# A minibinder against an avian B30.2/SPRY domain

The surface this binder covers is a patch of β-strands and surrounding loops on a B30.2/SPRY domain-containing protein from birds (Neognathae). The strands supply mostly aromatic and aliphatic side chains, while the loops carry many of the charged and polar ones. Every structure and binding change described here comes from computer prediction, with no laboratory measurement.

Target sequence: MDIDLSQLDVTLDPATAGPEVILSEDLKEATWGRPRCQWPEAPGRFDTDPCMLGSEGFTSGRHYWEVEASGRFWAVGVARESVQRKGRILFKPNTEIWGLQKYDELCVALTAPSNTSVPLLNGEIGVYLDYEVGQVSFYAVSSRQRIFTFPVASFSGERVFPYFCVLLSTIKLSPKG

Starting binder, 64 residues: MSKKEIEKVVKELGKDFEKLVKENGKLNFQIIKSIWFKMEEEGYDPDEYFKVFKKLYVKKYLLQ

Co-folded model of the target and the binder:
Amino acid sequence: MDIDLSQLDVTLDPATAGPEVILSEDLKEATWGRPRCQWPEAPGRFDTDPCMLGSEGFTSGRHYWEVEASGRFWAVGVARESVQRKGRILFKPNTEIWGLQKYDELCVALTAPSNTSVPLLNGEIGVYLDYEVGQVSFYAVSSRQRIFTFPVASFSGERVFPYFCVLLSTIKLSPKG
Amino acid sequence: MSKKEIEKVVKELGKDFEKLVKENGKLNFQIIKSIWFKMEEEGYDPDEYFKVFKKLYVKKYLLQ
């Protein structure tokens, strides 16, 4: 892992938060809550899955942030701005979302045509985006081990955001380092 | 509840699960959420029943 990169100070965008998402006051934590959380309807809000985006998106450069994910089911990664917000989200590899998902003791990368098994992640996960070359990579922060790197991604000039999903789980963004 | 009784319930839920995965084209969190809530609605302890459900169904479809 390249430790010379400045860690991005990621905050969660409440305007995108889906149902059953409880956000902390400082927008650094998301926890899955009771069904039918009463978020107001908004064009960019996920209406079905308990997902949300980071507040800042990118069209250039290299970016790195760390997230602690705990609980049963979660997703972390990056998503195109055009990611589907309404209705059932179909994970189309190399088109919308580049992420890792945990299903209890099972972890996968969202690859095509089928998901790829990755080591079970415990603790903090480093997410690395190099928009210039289309690289999305994931690291186990404690061991500095690279967990997975997606095949070269095409963002088609579109803005790309940090992406998170919680289900019976909590994610916590690391303080600015 | 005996393991046999739990498996019987889980297999009935598995029919609904497989239909949802087929209709969606891929497993996602919405499908897991619906099965979890259905267990709660029908009075089954999800911690107990989902453990068996996961072994029989979730792993099979996660990597397809």

The binder docks mainly through helices 2 and 3 and the loop leading into helix 2. Each mutant is built on the baseline, the best design so far, and compared with it. All mutations are in the binder.

## The rim around target Asn115

E23Q+L62F is predicted to bind more weakly than the starting design. Binder position 23, in helix 1, has no lasting target contact with either side chain. At the end of helix 3, Phe62 covers target Tyr103, Leu106 and Val108 as leucine does, but the backbone hydrogen bond to target Asn115 is lost. Binder Lys26 also loses its bond to Asn115. The larger ring may shift this edge, although the two mutations are not separated.

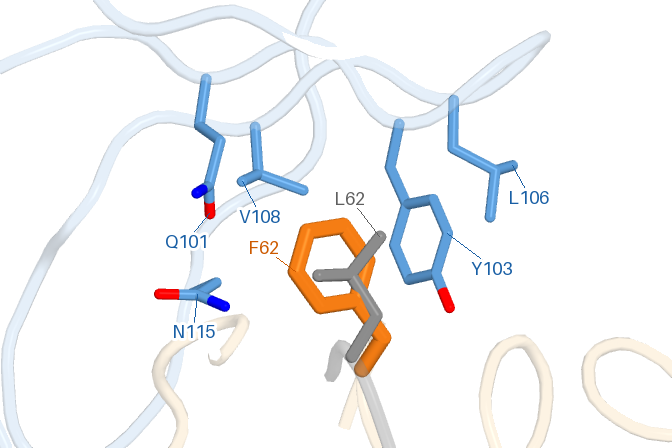
L62F near Tyr103, Leu106, Val108 and Asn115, with the old side chain in gray, the new one in orange and target residues in blue. Dashes in these pictures mark polar contacts in a single prediction; the discussion ignores those that don't recur across predictions.

K26N also weakens predicted binding. In the loop before helix 2, Asn26 gives up lysine's hydrogen bond to target Asn115, bonds to the backbone of target Phe91, and rests against Phe91 and Leu110. Binder Lys59 and Leu63 lose their packing on target Leu106 and Asn115, so in this setting the new contacts apparently fail to repay the losses.

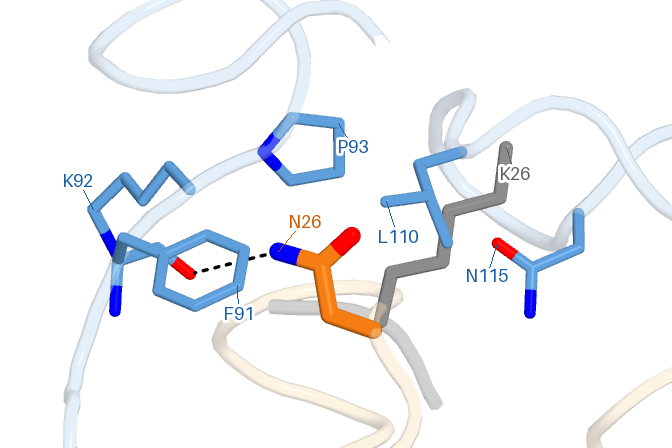
K26N near target Phe91, Leu110 and Asn115, with the old binder laid onto the new pose.

## Helix 2 and the loop before it

W36E is predicted to bind far more weakly. In helix 2 of the baseline, Trp36 lies against target Arg72 and Leu168, whereas the mutant has no reliable docked position. Glutamate could in principle pair with arginine, but it probably cannot replace the broad ring surface.

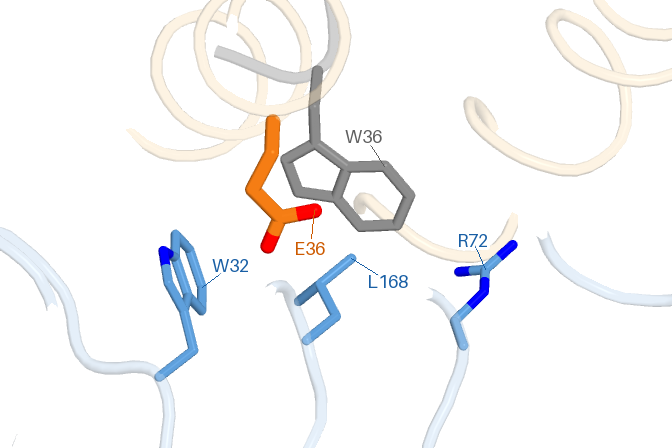
W36E with target Trp32, Arg72 and Leu168.

With K26Q, predicted binding is weaker. Gln26 touches target Phe91 but makes no hydrogen bond to Asn115, and the same helix 3 packing disappears as with K26N. This suggests that, in the starting design, lysine helps seat this edge.

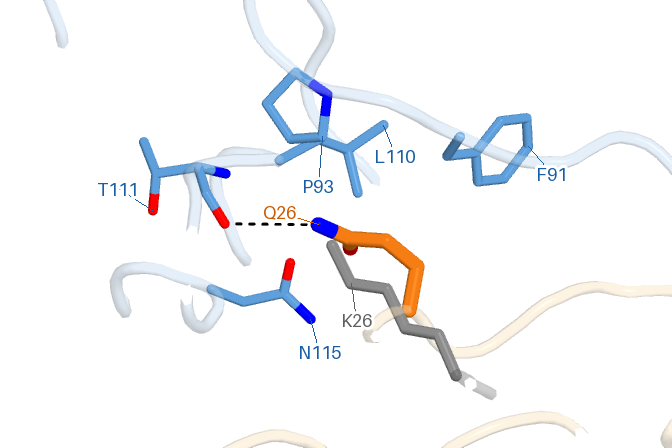
K26Q with target Phe91, Pro93 and Asn115.

F29M leaves predicted binding about the same and is not kept. Binder Phe29, in helix 2, sits among target Phe73, Trp74, Gln101, Tyr103, Cys165 and Leu167. Methionine retains these neighbors apart from Gln101 and Tyr103, so a flexible hydrophobic chain seems to fill the pocket adequately.

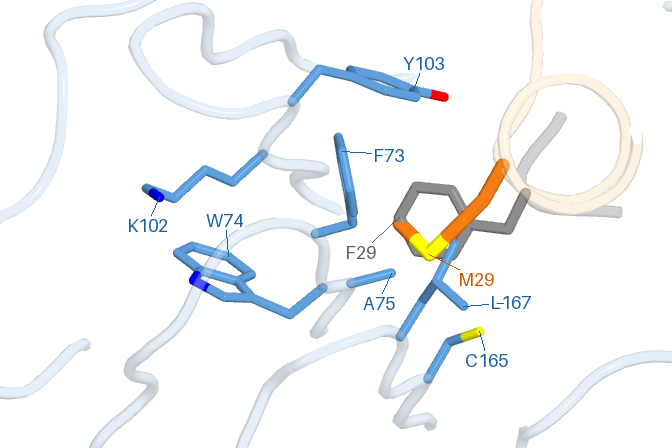
F29M among target Phe73, Trp74, Tyr103, Cys165 and Leu167.

W36R brings a large drop in predicted binding. The ring that covers target Arg72 and Leu168 is gone, and no dependable complex emerges. Arginine may repel Arg72, but since both charges fare badly here, losing the tryptophan is the simpler explanation.

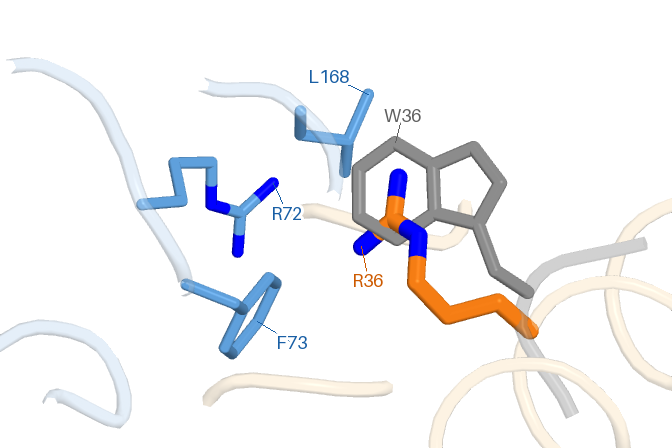
W36R with target Arg72, Phe73 and Leu168.

K26A+L27Y+F37W+L63I is predicted to bind more weakly. Binder Ala26 touches target Phe91 but cannot make lysine's bond to Asn115, while Tyr27 adds target Gln101 to the existing Tyr103 contact. Binder position 37 moves from target Trp32 to Glu20, and position 63 from Asn115 and Ser117 to Val108. Losing the Asn115 bond echoes the earlier Lys26 mutants, but no single mutation can be blamed.

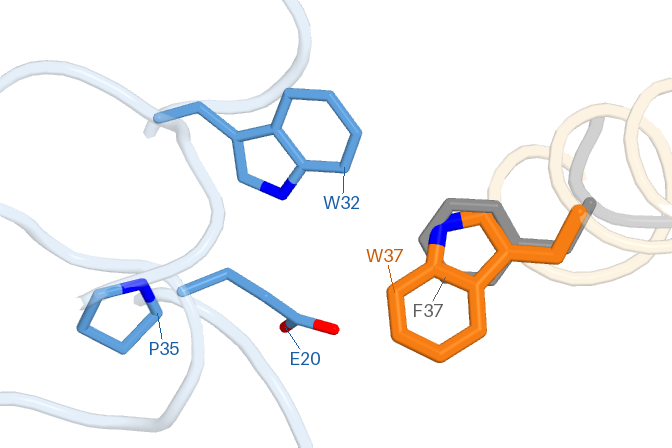
F37W with target Glu20, Trp32 and Pro35.

## Where helices 2 and 3 meet the charged loops

D47I is predicted to bind more tightly and becomes the baseline. In helix 3, Asp47 forms a salt bridge with target Arg72, which isoleucine only grazes. Elsewhere, binder Val58 gains packing on target Tyr103, but it does so in several weaker mutants too. The contacts do not explain the gain, though the salt bridge is evidently dispensable.

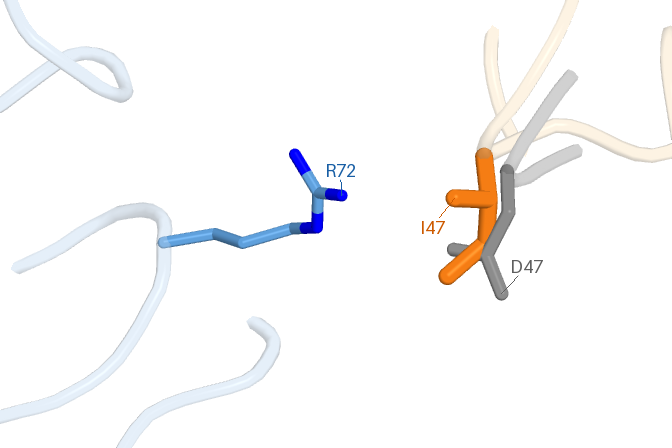
D47I beside target Arg72.

For L27E+K33R, predicted binding is much weaker. In the baseline, binder Leu27 packs against target Tyr103, and Lys33 pairs with target Glu20 while lying on Leu167. The mutant cannot be placed with confidence. Arginine preserves the charge at 33, which makes a carboxylate at the hydrophobic position 27 the likelier cause.

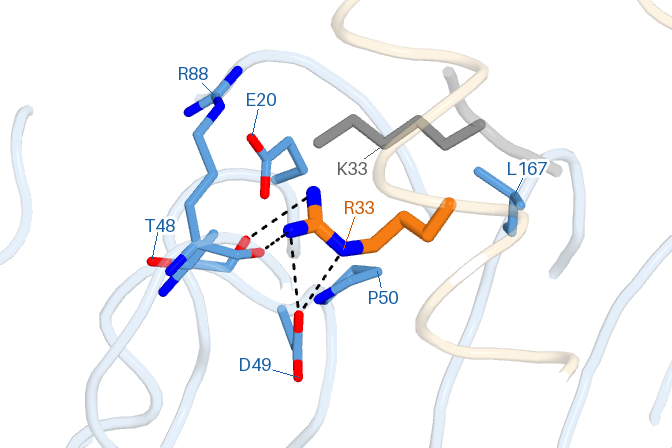
K33R with target Glu20, Asp49 and Leu167.

F50W tightens predicted binding and is carried forward. Trp50, in helix 3, keeps phenylalanine's packing on target Phe73 and adds a hydrogen bond to target Asp104, which the indole NH makes possible. Binder Lys26 also gains contact with target Phe91. Either addition may contribute.

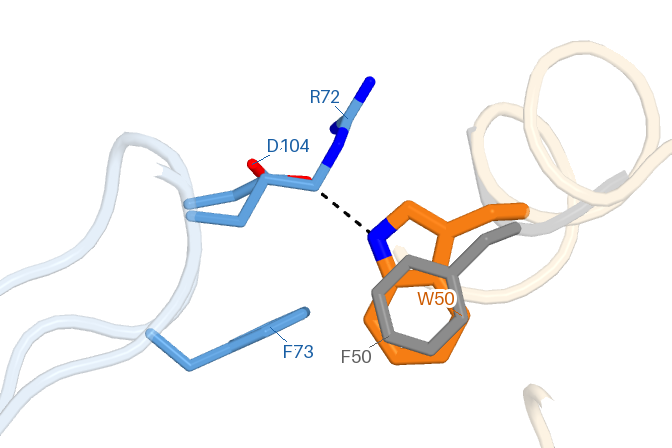
F50W with target Arg72, Phe73 and Asp104.

## The central pocket and its borders

N28Y+F29Y+K54H+K59R is predicted to bind far more weakly, with no trustworthy pose. The mutations put a bulky ring at binder Asn28, which only brushes the target, and add a hydroxyl to Phe29 in the pocket. They also replace Lys54, which forms salt bridges with target Asp104 and Glu105, and Lys59, which rests on Leu106. Mostly neutral histidine would be a poor partner for those acids, but the cause is not isolated.

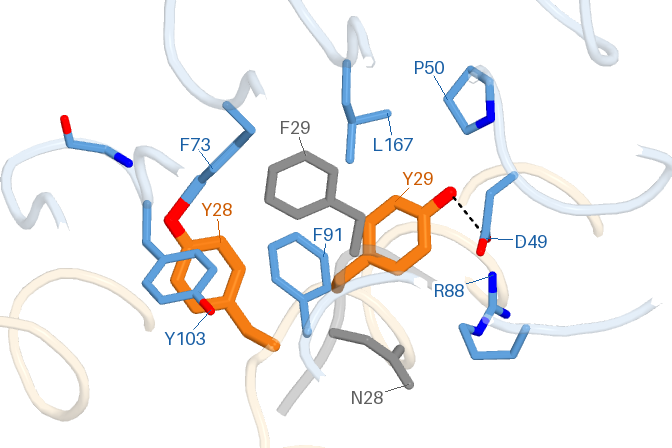
F29Y and N28Y with target Phe73, Arg88, Phe91, Tyr103 and Leu167.

Predicted binding weakens with K33R+L63I. Binder Arg33 reproduces lysine's contacts with target Glu20 and Leu167. Ile63 stays on target Ser117, and its backbone takes over the hydrogen bond to Ser114 from binder Gln64. Such small shifts leave the decline unexplained. Still, Arg33 is compatible with docking here, which strengthens the suspicion of L27E in the earlier pair.

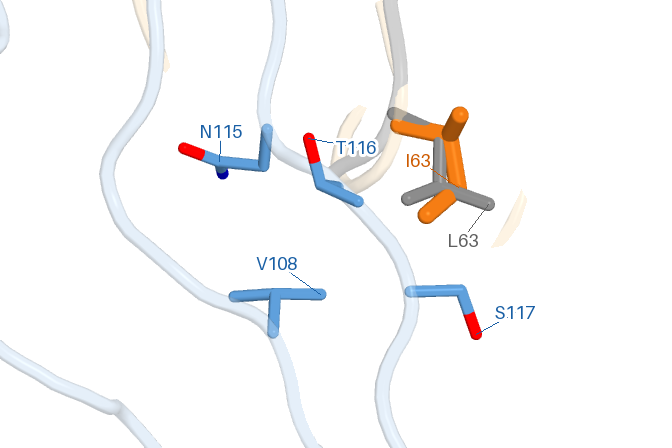
L63I with target Val108, Asn115 and Ser117.

K26H+F29Y+K33M+L62Q is predicted to bind much more weakly, and its placement is uncertain. Binder Lys26, which contacts target Phe91 and Asn115, changes together with the pocket residue Phe29. Methionine at 33 cannot form the salt bridge to target Glu20, and glutamine at 62 brings a polar group to the patch of Tyr103, Leu106 and Val108. Any of these could contribute.

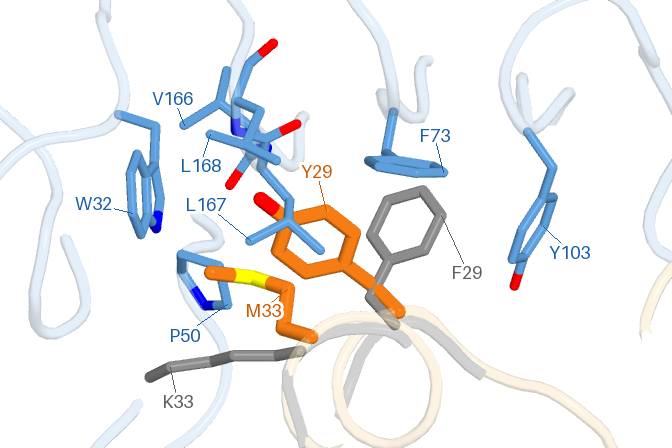
F29Y and K33M near target Phe73, Tyr103 and Leu167, with the mutant laid onto the earlier design's pose.

N24Q+K26R makes no clear difference to predicted binding, so the baseline stands. Binder position 24, in helix 1, shifts from target Leu90 to Arg88. Arg26 keeps the Phe91 and Asn115 contacts, adds packing on Pro93, and bonds to the backbones of target Phe91 and Thr111. The richer network brings no evident benefit, perhaps because ordering a long side chain has a cost.

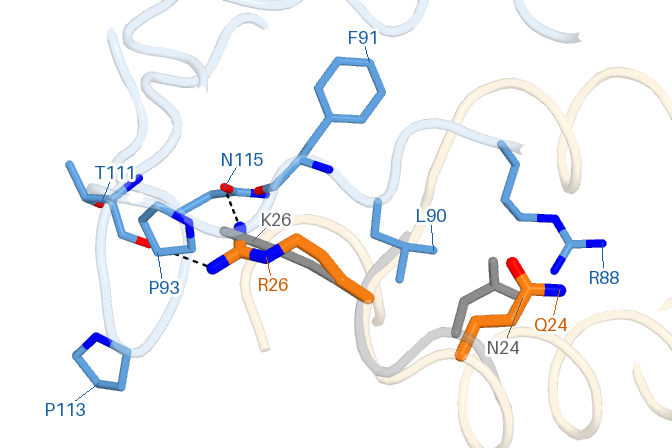
K26R and N24Q with target Arg88, Leu90, Phe91, Thr111 and Asn115.

N24D+K26N+L27I+E48K is predicted to bind more tightly, and all four mutations enter the baseline. Binder Asp24 stays on target Leu90 and gains a salt bridge to Arg88. Asn26 trades the Asn115 bond for hydrogen bonds to the backbones of target Leu90 and Phe91. Ile27 packs on target Tyr103 as leucine does, and position 48 remains without steady contact. Binder Asn28 and Phe29 also gain packing on Leu90 and Phe91, respectively.

The group plausibly grips this target loop better, though no one mutation earns the credit. K26N alone lowers predicted binding in the starting design, so the value of Asn26, and of the Asn115 bond, appears to depend on context.

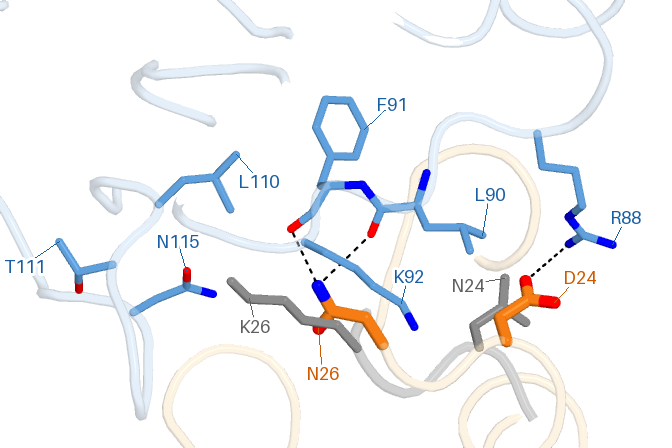
K26N and N24D with target Arg88, Leu90, Phe91 and Asn115.

F29Y+W50F gives tighter predicted binding and becomes the baseline. Binder Tyr29 keeps nearly all of phenylalanine's pocket contacts and adds hydrogen bonds to the backbones of target Trp74 and Lys102. Position 50 returns to phenylalanine, staying on target Phe73 but losing the bond to Asp104. A hydroxyl that finds backbone partners is an attractive explanation, although it is not tested alone. The two earlier mutants containing F29Y may have suffered from their other mutations or their different baseline.

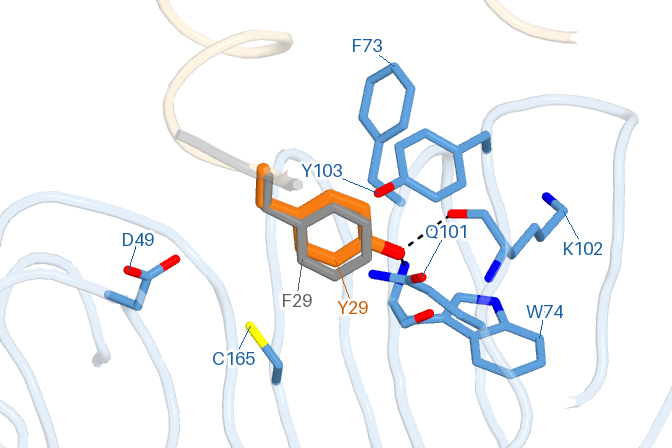
F29Y with target Phe73, Trp74, Lys102, Tyr103 and Cys165.

## The end of helix 3

L62N sharply weakens predicted binding. Binder Leu62 covers target Tyr103, Leu106 and Val108 and bonds through its backbone to Asn115, while the asparagine mutant has no convincing pose. This single mutation suggests that a short polar side chain cannot serve the hydrophobic patch.

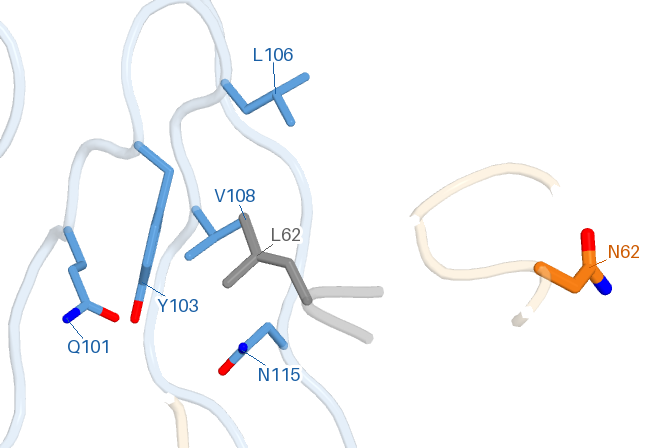
L62N near target Tyr103, Leu106, Val108 and Asn115, with the mutant laid onto the earlier design's pose.

L62M+L63N is likewise predicted to bind far more weakly. It replaces both the leucine on that patch and binder Leu63, which rests on target Ser117, and docking is again unreliable. Methionine is hydrophobic, so leucine's branched shape may matter, or the loss may come from Asn63.

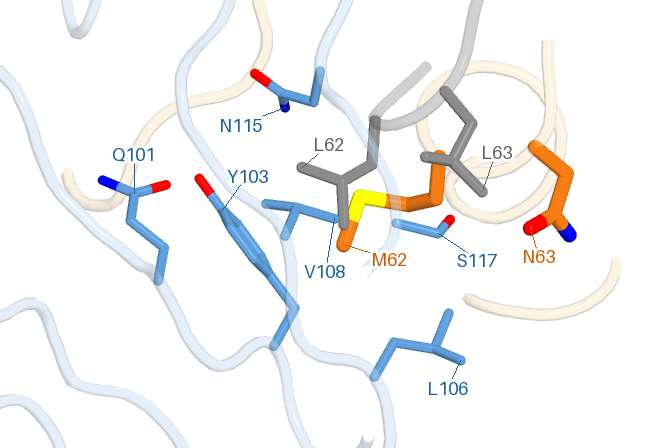
L62M and L63N with target Tyr103, Leu106, Val108, Asn115 and Ser117.

## The whole interface

The best design is the baseline reached with F29Y+W50F, and it is predicted to bind far more tightly than the start, in a confidently modelled complex. Its net changes are N24D+K26N+L27I+F29Y+D47I+E48K.

Final binder: MSKKEIEKVVKELGKDFEKLVKEDGNINYQIIKSIWFKMEEEGYDPIKYFKVFKKLYVKKYLLQ

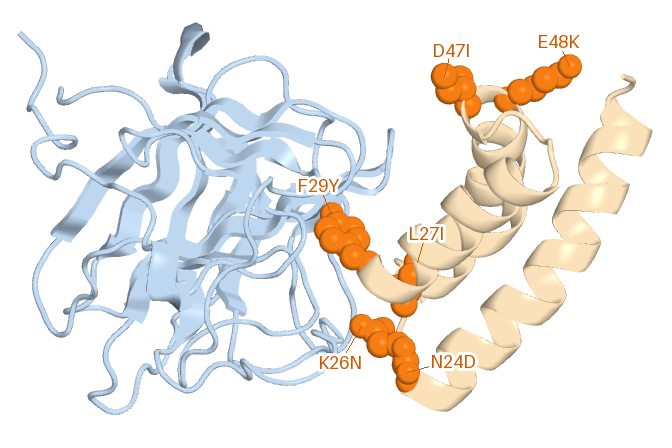
The final complex, with the target in pale blue, the binder in pale orange and side chains that differ from the start as orange spheres.

The predictions favor a hydrophobic center with well-placed polar groups. Single mutations give the clearest support to binder Trp36, over target Arg72 and Leu168, and to binder Leu62, on target Tyr103, Leu106 and Val108. The pocket by target Phe73 and Trp74 accepts phenylalanine or methionine at binder position 29, while the best design has a tyrosine that bonds to the target backbone. Position 27 suits leucine or isoleucine against target Tyr103, and position 50 an aromatic ring against Phe73.

Around the rim, the favored arrangement has binder Asp24 pairing with target Arg88 and binder Asn26 holding the Leu90–Phe91 backbone, though these are supported only as part of a group. Binder Lys33 faces target Glu20, and Lys54 faces Asp104 and Glu105. At position 47, isoleucine is preferred to a salt-bridging aspartate.

The predictions argue against charge at 36, a short polar residue at 62 and, less certainly, an acid at 27, any other replacement of Leu62, or shortening Lys26 on its own.